# Nanobody design review: an S24 family peptidase from Parabacteroides

Target, an S24 family peptidase from Parabacteroides: MKTNFEDIREAGYCYAAFRVVGDSMDNGLRDSFEDGDKLLVLPVSIEELKEGQSGFWVLEVGSSILFKQITKYDRGSETIVCHSLNPNYKDISVSVGQINKAYRVVQRRSKHTLYPAYEDI

Starting nanobody: QVQLQESGGGLVQPGGSLRLSCAASGSTISNLIVGWYRQAPGKQREPVAISFTLGVTLYAEPVKGRFTISRDNAQNKVYLQMNSLKPEDTAVYYCWLLDFNRNTDSWGQGTQVTVSS

Predicted complex (target, then binder):
Amino acid sequence: MKTNFEDIREAGYCYAAFRVVGDSMDNGLRDSFEDGDKLLVLPVSIEELKEGQSGFWVLEVGSSILFKQITKYDRGSETIVCHSLNPNYKDISVSVGQINKAYRVVQRRSKHTLYPAYEDI
Amino acid sequence: QVQLQESGGGLVQPGGSLRLSCAASGSTISNLIVGWYRQAPGKQREPVAISFTLGVTLYAEPVKGRFTISRDNAQNKVYLQMNSLKPEDTAVYYCWLLDFNRNTDSWGQGTQVTVSS
Repeated sequence: MKTNFEDIREAGYCYAAFRVVGDSMDNGLRDSFEDGDKLLVLPVSIEELKEGQSGFWVLEVGSSILFKQITKYDRGSETIVCHSLNPNYKDISVSVGQINKAYRVVQRRSKHTLYPAYEDI
Repeated sequence: QVQLQESGGGLVQPGGSLRLSCAASGSTISNLIVGWYRQAPGKQREPVAISFTLGVTLYAEPVKGRFTISRDNAQNKVYLQMNSLKPEDTAVYYCWLLDFNRNTDSWGQGTQVTVSS
């Protein structure tokens, strides 16, 4: 899911924003992600994804958009292990060949922030 | 209003090292994008290194492998370790931060780094 954050740049890099939907990345701790949180992401190529970088990612897989932690890349099967921080969700394996777009998550904004995004420009 | 104060610049010979430090006041940096820019005489200010809150860092191509950005959220400081310095690294270096939620940024006053034999 994307937002209308077309004015997010400033560091000289191309980036986008997504809004978290659901609770799969919410484990109840302050460092996890709640429904309604916003994510600043950097688009990366599938070749960069294959370099085995762990961390938080937004992945377009078929018609679905997934927000997960990548914990492992299996080079033999060319699959990644996607982990949800909420323990009620199982890890899933995703074939790299099924991924249309990949975004590395670099920053989170809590939904509880009261600052208006556009009113103080 | 966030205020930034750089330190650690100076004159160094090629191949040498410097560590820049940036103290932030007026707000915590834990949820801010922070970085270093530089401006050489007659050139536009350019990004050098950027640190995001979720452990991602970006470096300009000419400094990859030689410079390391780090942050200390507890002491509200940002650092730039500069190794294997070259004459082309000569510039005024600026500490920079961006509040992504407010779309506002802040700049330090700059510290001069001069690399010459």

Residues are numbered sequentially along each chain, without an antibody numbering scheme. All structures and binding outcomes here were computed, with no experimental measurements behind them.

The starting site centered on the target strand from Arg104 to Arg109 and nearby hydrophobic residues, including Phe5, Tyr13, Leu40 and Leu42. The binder's CDR2 covered Val106 and reached Tyr13, CDR1 touched Gln107, and CDR3 extended from Phe5 to Tyr115. Each trial was compared with the baseline, the best design up to that point.

## Trial 1: L58Y and R102S

In the binder, CDR2 Leu58 rested against target Tyr13 and Leu42, while CDR3 Arg102 hydrogen-bonded to target Tyr115. The double variant was predicted to perform worse than the baseline. It had no reliably modelled binding position, and either the added bulk or the loss of arginine could have been responsible.

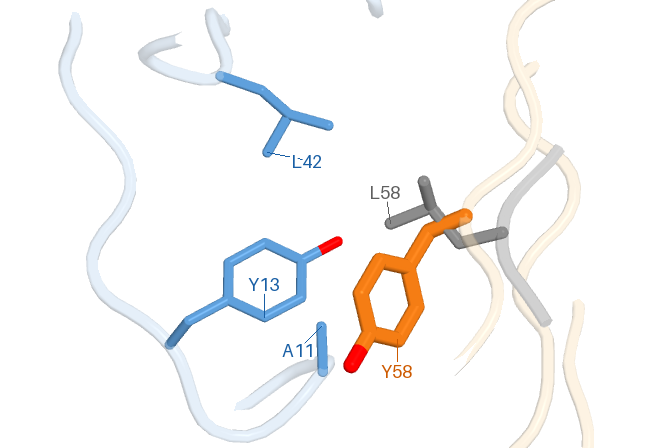
L58Y near target Ala11, Tyr13 and Leu42, with the old side chain gray, the new one orange and target residues blue. Each close-up shows one of several predicted models, with close polar atoms joined by dashes; the discussion ignores those that don't recur across predictions.

## Trial 2: T53L and F100L

Binder Thr53 in CDR2 touched target Gln107, and Phe100 in CDR3 met target Phe5, Leu40 and Gln107. With both replaced by leucine, predicted binding weakened. No dependable complex emerged, so the cost of losing the hydroxyl could not be separated from that of losing the ring.

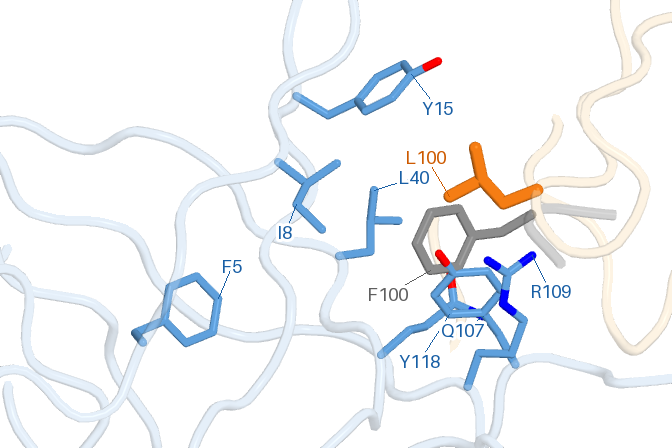
F100L near target Phe5, Leu40, Gln107 and Arg109.

## Trial 3: L58Q

This substitution put a polar amide in place of the binder leucine adjoining target Tyr13 and Leu42. The binder bearing it underperformed the baseline in prediction. Its placement was uncertain, but glutamine plausibly suited these hydrophobic neighbors poorly.

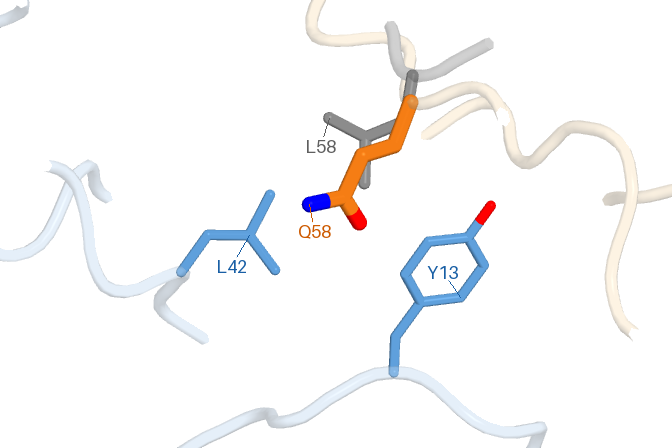
L58Q beside target Tyr13 and Leu42.

## Trial 4: T53I and V56Q

Both sites lay in CDR2, with Thr53 against target Gln107 and Val56 against target Arg104 and Val106. The variant was computed to perform worse than the baseline. No trustworthy orientation was found. Like trial 2, it removed the Thr53 hydroxyl, but neither trial isolated that change.

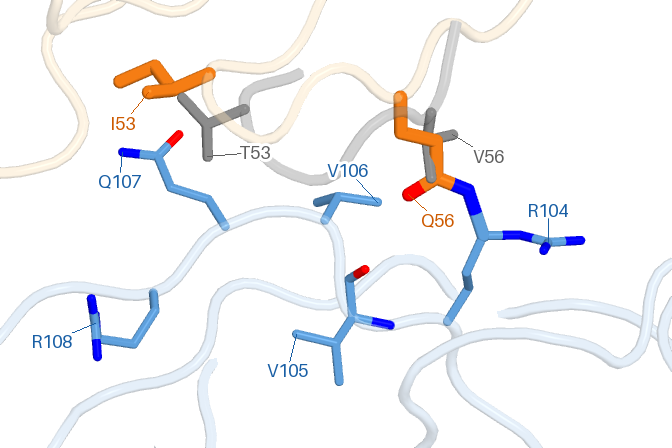
T53I and V56Q along target residues Arg104 to Arg108.

## Trial 5: L58Y

Tyrosine alone now replaced binder Leu58 at its contact with target Tyr13 and Leu42. The binder was expected to bind less well, and again could not be placed reliably. This substitution was therefore harmful even without R102S, perhaps because the ring was too bulky.

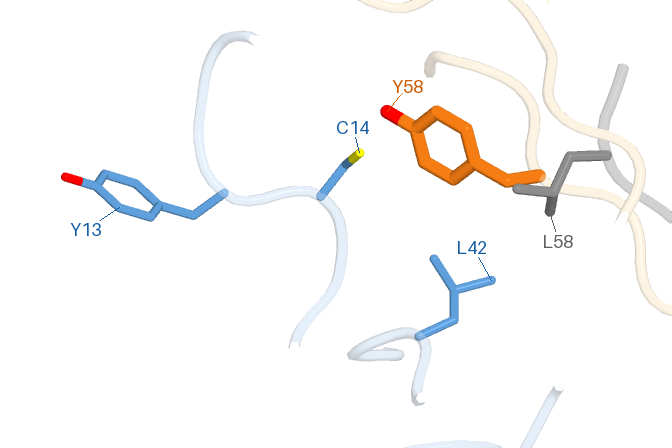
L58Y near target Tyr13, Cys14 and Leu42.

## Trial 6: F100W and N101Q

In CDR3, Phe100 contacted target Phe5, Leu40 and Gln107, and Asn101 contacted target Arg109 and Thr113. The binder bearing both substitutions far outperformed the baseline in prediction and replaced it.

Trp100 kept the phenylalanine's partners and added target Lys38, Leu39, Arg108 and Arg109. Gln101 hydrogen-bonded to the target backbone at Ser110 and His112. The binder also shifted, bringing its Tyr37 to target Asp7 and its Trp96 to target Asn4. A broader ring and a longer amide probably fitted this surface better, though their contributions were not separated.

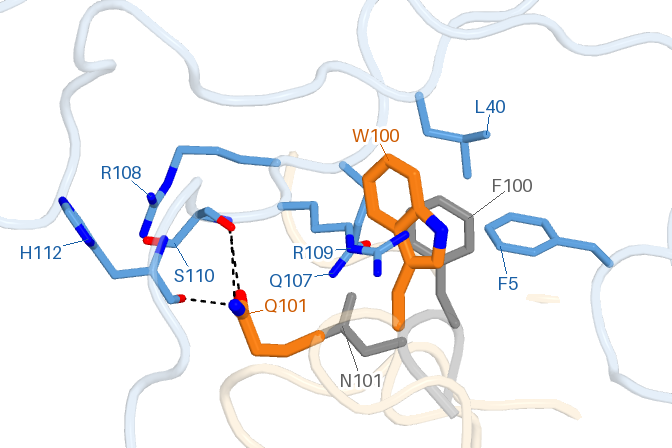
F100W and N101Q among target Phe5, Leu40, Arg109, Ser110 and His112.

## Trial 7: Q101R

Arginine replaced the binder glutamine that bonded to the backbone of target Ser110 and His112. The variant was predicted to perform far worse than the baseline. Arg101 lost those bonds and lay against target Arg109, while binder Trp96 left target Asn4. Lost hydrogen bonding and adjacent positive charges were likely costs.

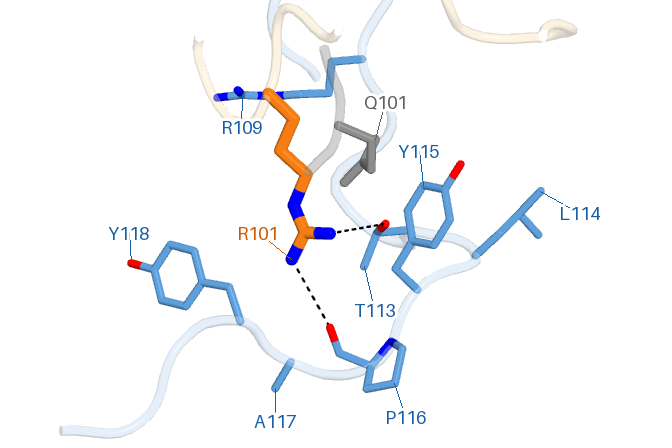
Q101R near target Arg109 and residues Thr113 to Tyr118.

## Trial 8: W100Y

Binder Trp100 spanned target Phe5, Lys38 to Leu40, and Gln107 to Arg109. With tyrosine there, computed binding was much weaker. Tyr100 missed Phe5, Lys38 and Leu39. Binder Phe52 gained target Tyr15, but the contacts with target Asp7 and Asn4 disappeared. A single ring apparently could not cover what the indole did.

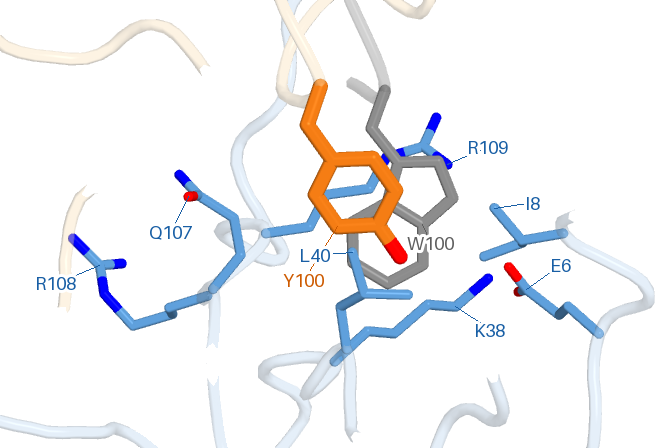
W100Y near target Lys38, Leu40 and Gln107 to Arg109.

## Trial 9: F52S and L58T

In CDR2, Phe52 covered target Leu40 and Val106, and Leu58 met target Tyr13 and Leu42. The binder bearing both substitutions fell far below the baseline in prediction. No credible complex was obtained. Two smaller, polar side chains probably removed too much hydrophobic contact, with neither individually accountable.

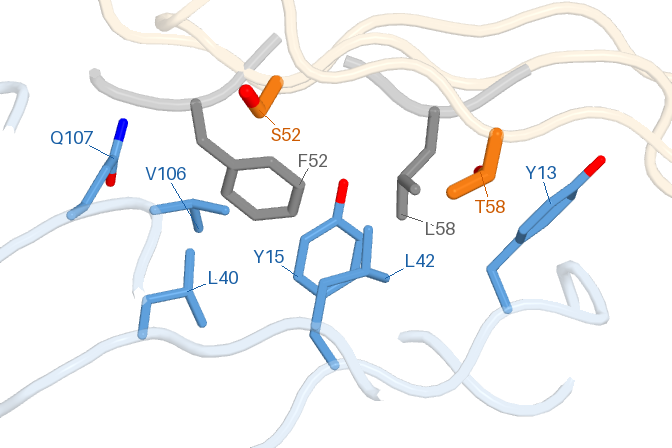
F52S and L58T near target Tyr13, Leu40, Leu42 and Val106.

## Trial 10: L54V

CDR2 Leu54 nestled against target Phe33, Val105, Val106 and Gln107, and formed a main-chain hydrogen bond with Val106. The valine variant was predicted to perform far worse than the baseline. Its position was unresolved. The shorter, beta-branched side chain may have failed to reach Phe33 or disturbed the backbone pairing.

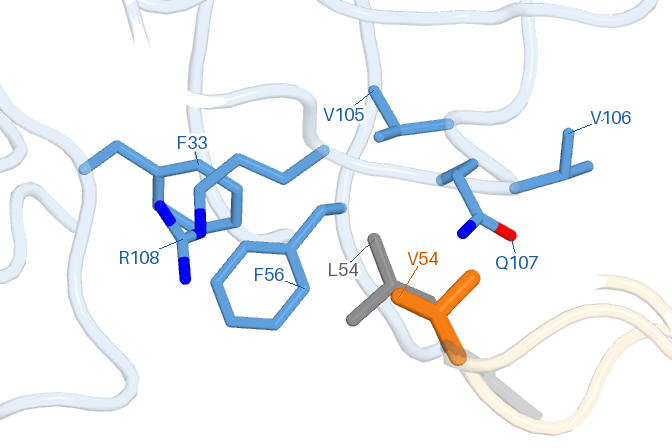
L54V near target Phe33, Phe56 and Val105 to Gln107.

## Trial 11: F52Y

This substitution added a hydroxyl to the binder ring lying over target Leu40 and Val106. Predicted binding weakened. Tyr52 hydrogen-bonded to target Tyr15 but left Leu40. Binder Gln101 gained contact with target Arg109 while losing its Ser110 packing and His112 bond. The new hydrogen bond apparently did not repay those losses.

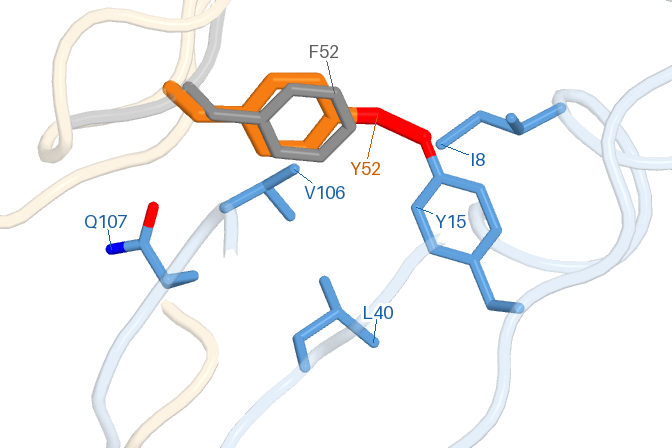
F52Y near target Tyr15, Leu40 and Val106.

## Trial 12: L58I

Binder Leu58, against target Tyr13 and Leu42, was exchanged for its isomer. The resulting binder outperformed the baseline in prediction and was carried forward. Ile58 kept Tyr13 and traded Leu42 for target Ile8, while framework Pro47 reached target Glu10. Unlike tyrosine or glutamine, isoleucine preserved size and hydrophobicity, and its branching may have improved the fit.

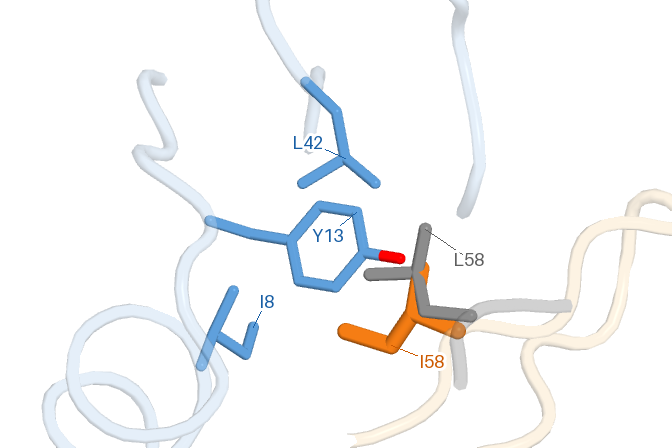
L58I among target Ile8, Tyr13 and Leu42.

## Trial 13: S27G

Ser27 in CDR1 had no persistent contact with the target. The glycine variant was computed to perform better and became the baseline. Gly27 made no lasting contact either, but binder Leu98, Asn103 and Asp105 engaged target Lys2, with Asn103 bonding backbone to backbone. Binder Ile58 lost target Ile8. Local contacts did not explain the gain, which may have come indirectly from loop flexibility.

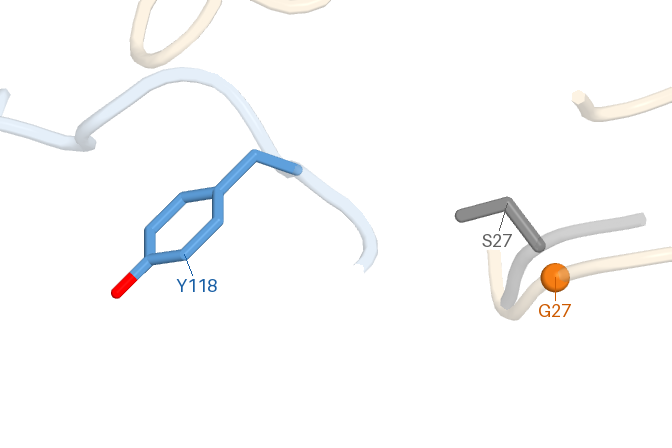
S27G with target Tyr118.

## Trial 14: L98F

CDR3 Leu98 lay against target Lys2 and Phe5. With phenylalanine there, the binder was expected to bind less well. Phe98 retained both partners and binder Ile58 regained target Ile8, but binder Asn103 and Asp105 lost Lys2. The larger ring may have displaced the target's N-terminal segment.

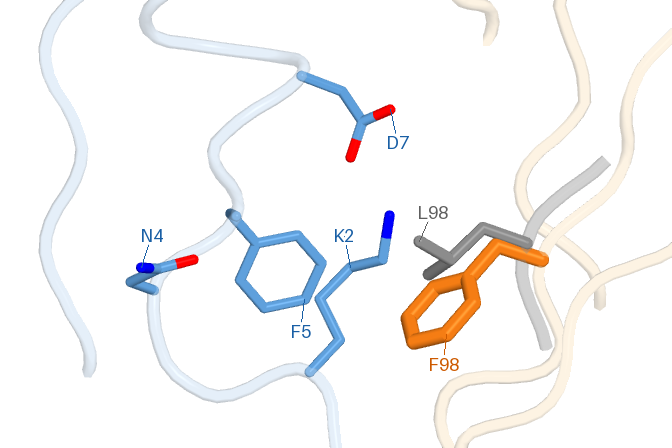
L98F near target Lys2, Asn4, Phe5 and Asp7.

## Trial 15: G55Y

Gly55 in CDR2 only grazed target Arg104. The binder bearing tyrosine there underperformed the baseline by a wide predicted margin. Tyr55 found no stable partner, and binder Leu98, Asn103 and Asp105 all lost target Lys2. These distant losses suggested a change in loop shape or binder orientation.

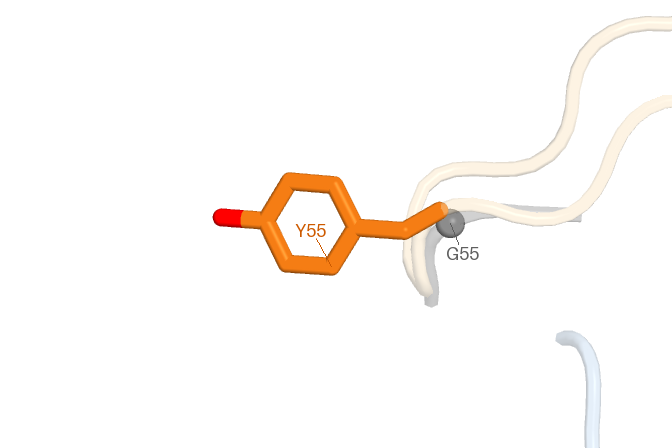
G55Y, with no target residue close enough to be drawn.

## Trial 16: G55D

Aspartate replaced the same binder glycine at the edge of target Arg104. The variant was predicted to perform far worse than the baseline. Asp55 formed no lasting salt bridge or other target contact. Binder Ile50 and Trp96 lost target Asp7, and binder Tyr59 lost its backbone bond to target Tyr13. That two such different side chains fared poorly suggested the turn needed glycine's backbone freedom.

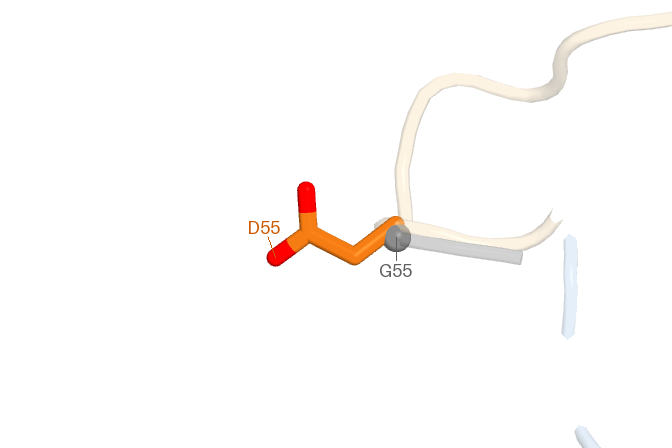
G55D, with no target residue near enough to show.

## Trial 17: W100F and N103D

Binder Trp100 filled its broad site and bonded through its backbone to target Arg109, while Asn103 paired with the target's Lys2 backbone. With both substitutions, computed binding was much weaker. Phe100 lost target Lys38, Leu39 and the Arg109 bond, and Asp103 only brushed target Thr3, Asn4 and Arg109. Binder Tyr37, Ile50 and Trp96 lost interactions with target Asp7. The smaller ring's losses echoed trial 8, although N103D may have contributed.

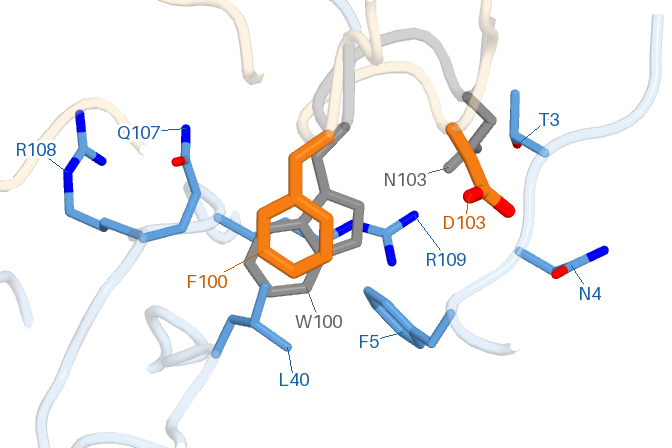
W100F and N103D near target Thr3, Asn4, Phe5, Leu40 and Arg109.

## Trial 18: Y59R and L98H

CDR2 Tyr59 bonded through its backbone to target Tyr13, and CDR3 Leu98 touched target Lys2 and Phe5. The binder bearing both substitutions fell far short of the baseline in prediction. Arg59 kept the backbone bond, whereas His98 retained only Phe5. Binder Asn103 lost its Lys2 bond, and Gln101 lost hydrogen bonds to target Arg109 and His112. Histidine may have unsettled CDR3, but Y59R could not be ruled out.

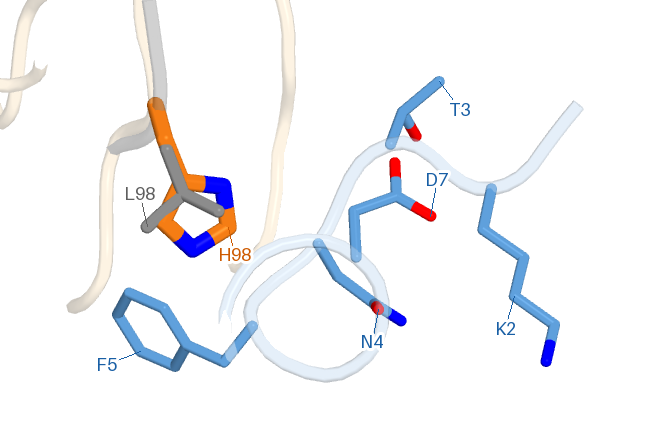
L98H near target residues Lys2 to Phe5 and Asp7.

## The final design

The best design came from trial 13 and carried S27G, L58I, F100W and N101Q. Its interface was confidently modelled, and it was predicted to bind far better than the starting nanobody.

Final sequence: QVQLQESGGGLVQPGGSLRLSCAASGGTISNLIVGWYRQAPGKQREPVAISFTLGVTIYAEPVKGRFTISRDNAQNKVYLQMNSLKPEDTAVYYCWLLDWQRNTDSWGQGTQVTVSS

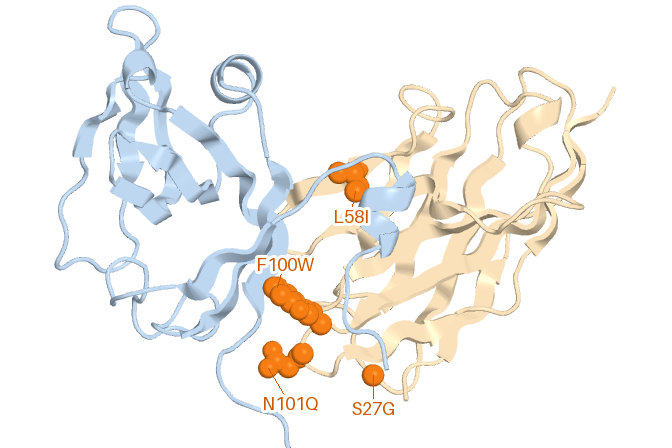
The whole final complex, with the target pale blue, the binder pale orange and side chains that differ from the start as orange spheres.

## What this target wants

In CDR3, the predictions favored tryptophan at position 100, covering target Phe5, Leu40 and the neighboring strand residues, and neutral glutamine at 101, bonding to the backbone of target Ser110 and His112. Binder Leu98, Asn103 and Asp105 held target Lys2, the last through a salt bridge, while framework Tyr37 hydrogen-bonded to target Asp7.

In CDR2, they favored closely fitted hydrophobic side chains: Phe52 over target Ile8, Leu40 and Val106, Leu54 between target Phe33 and the strand, and Ile58 against target Tyr13. Binder Thr53 hydrogen-bonded to target Gln107, although it was never varied alone. Glycine was preferred at binder positions 27 and 55 despite little or no direct contact.

The predictions argued against a smaller ring at binder position 100, arginine at 101, valine at 54, an added hydroxyl at 52, bulky or polar residues at 58, a ring at 98, and tyrosine or aspartate in place of Gly55.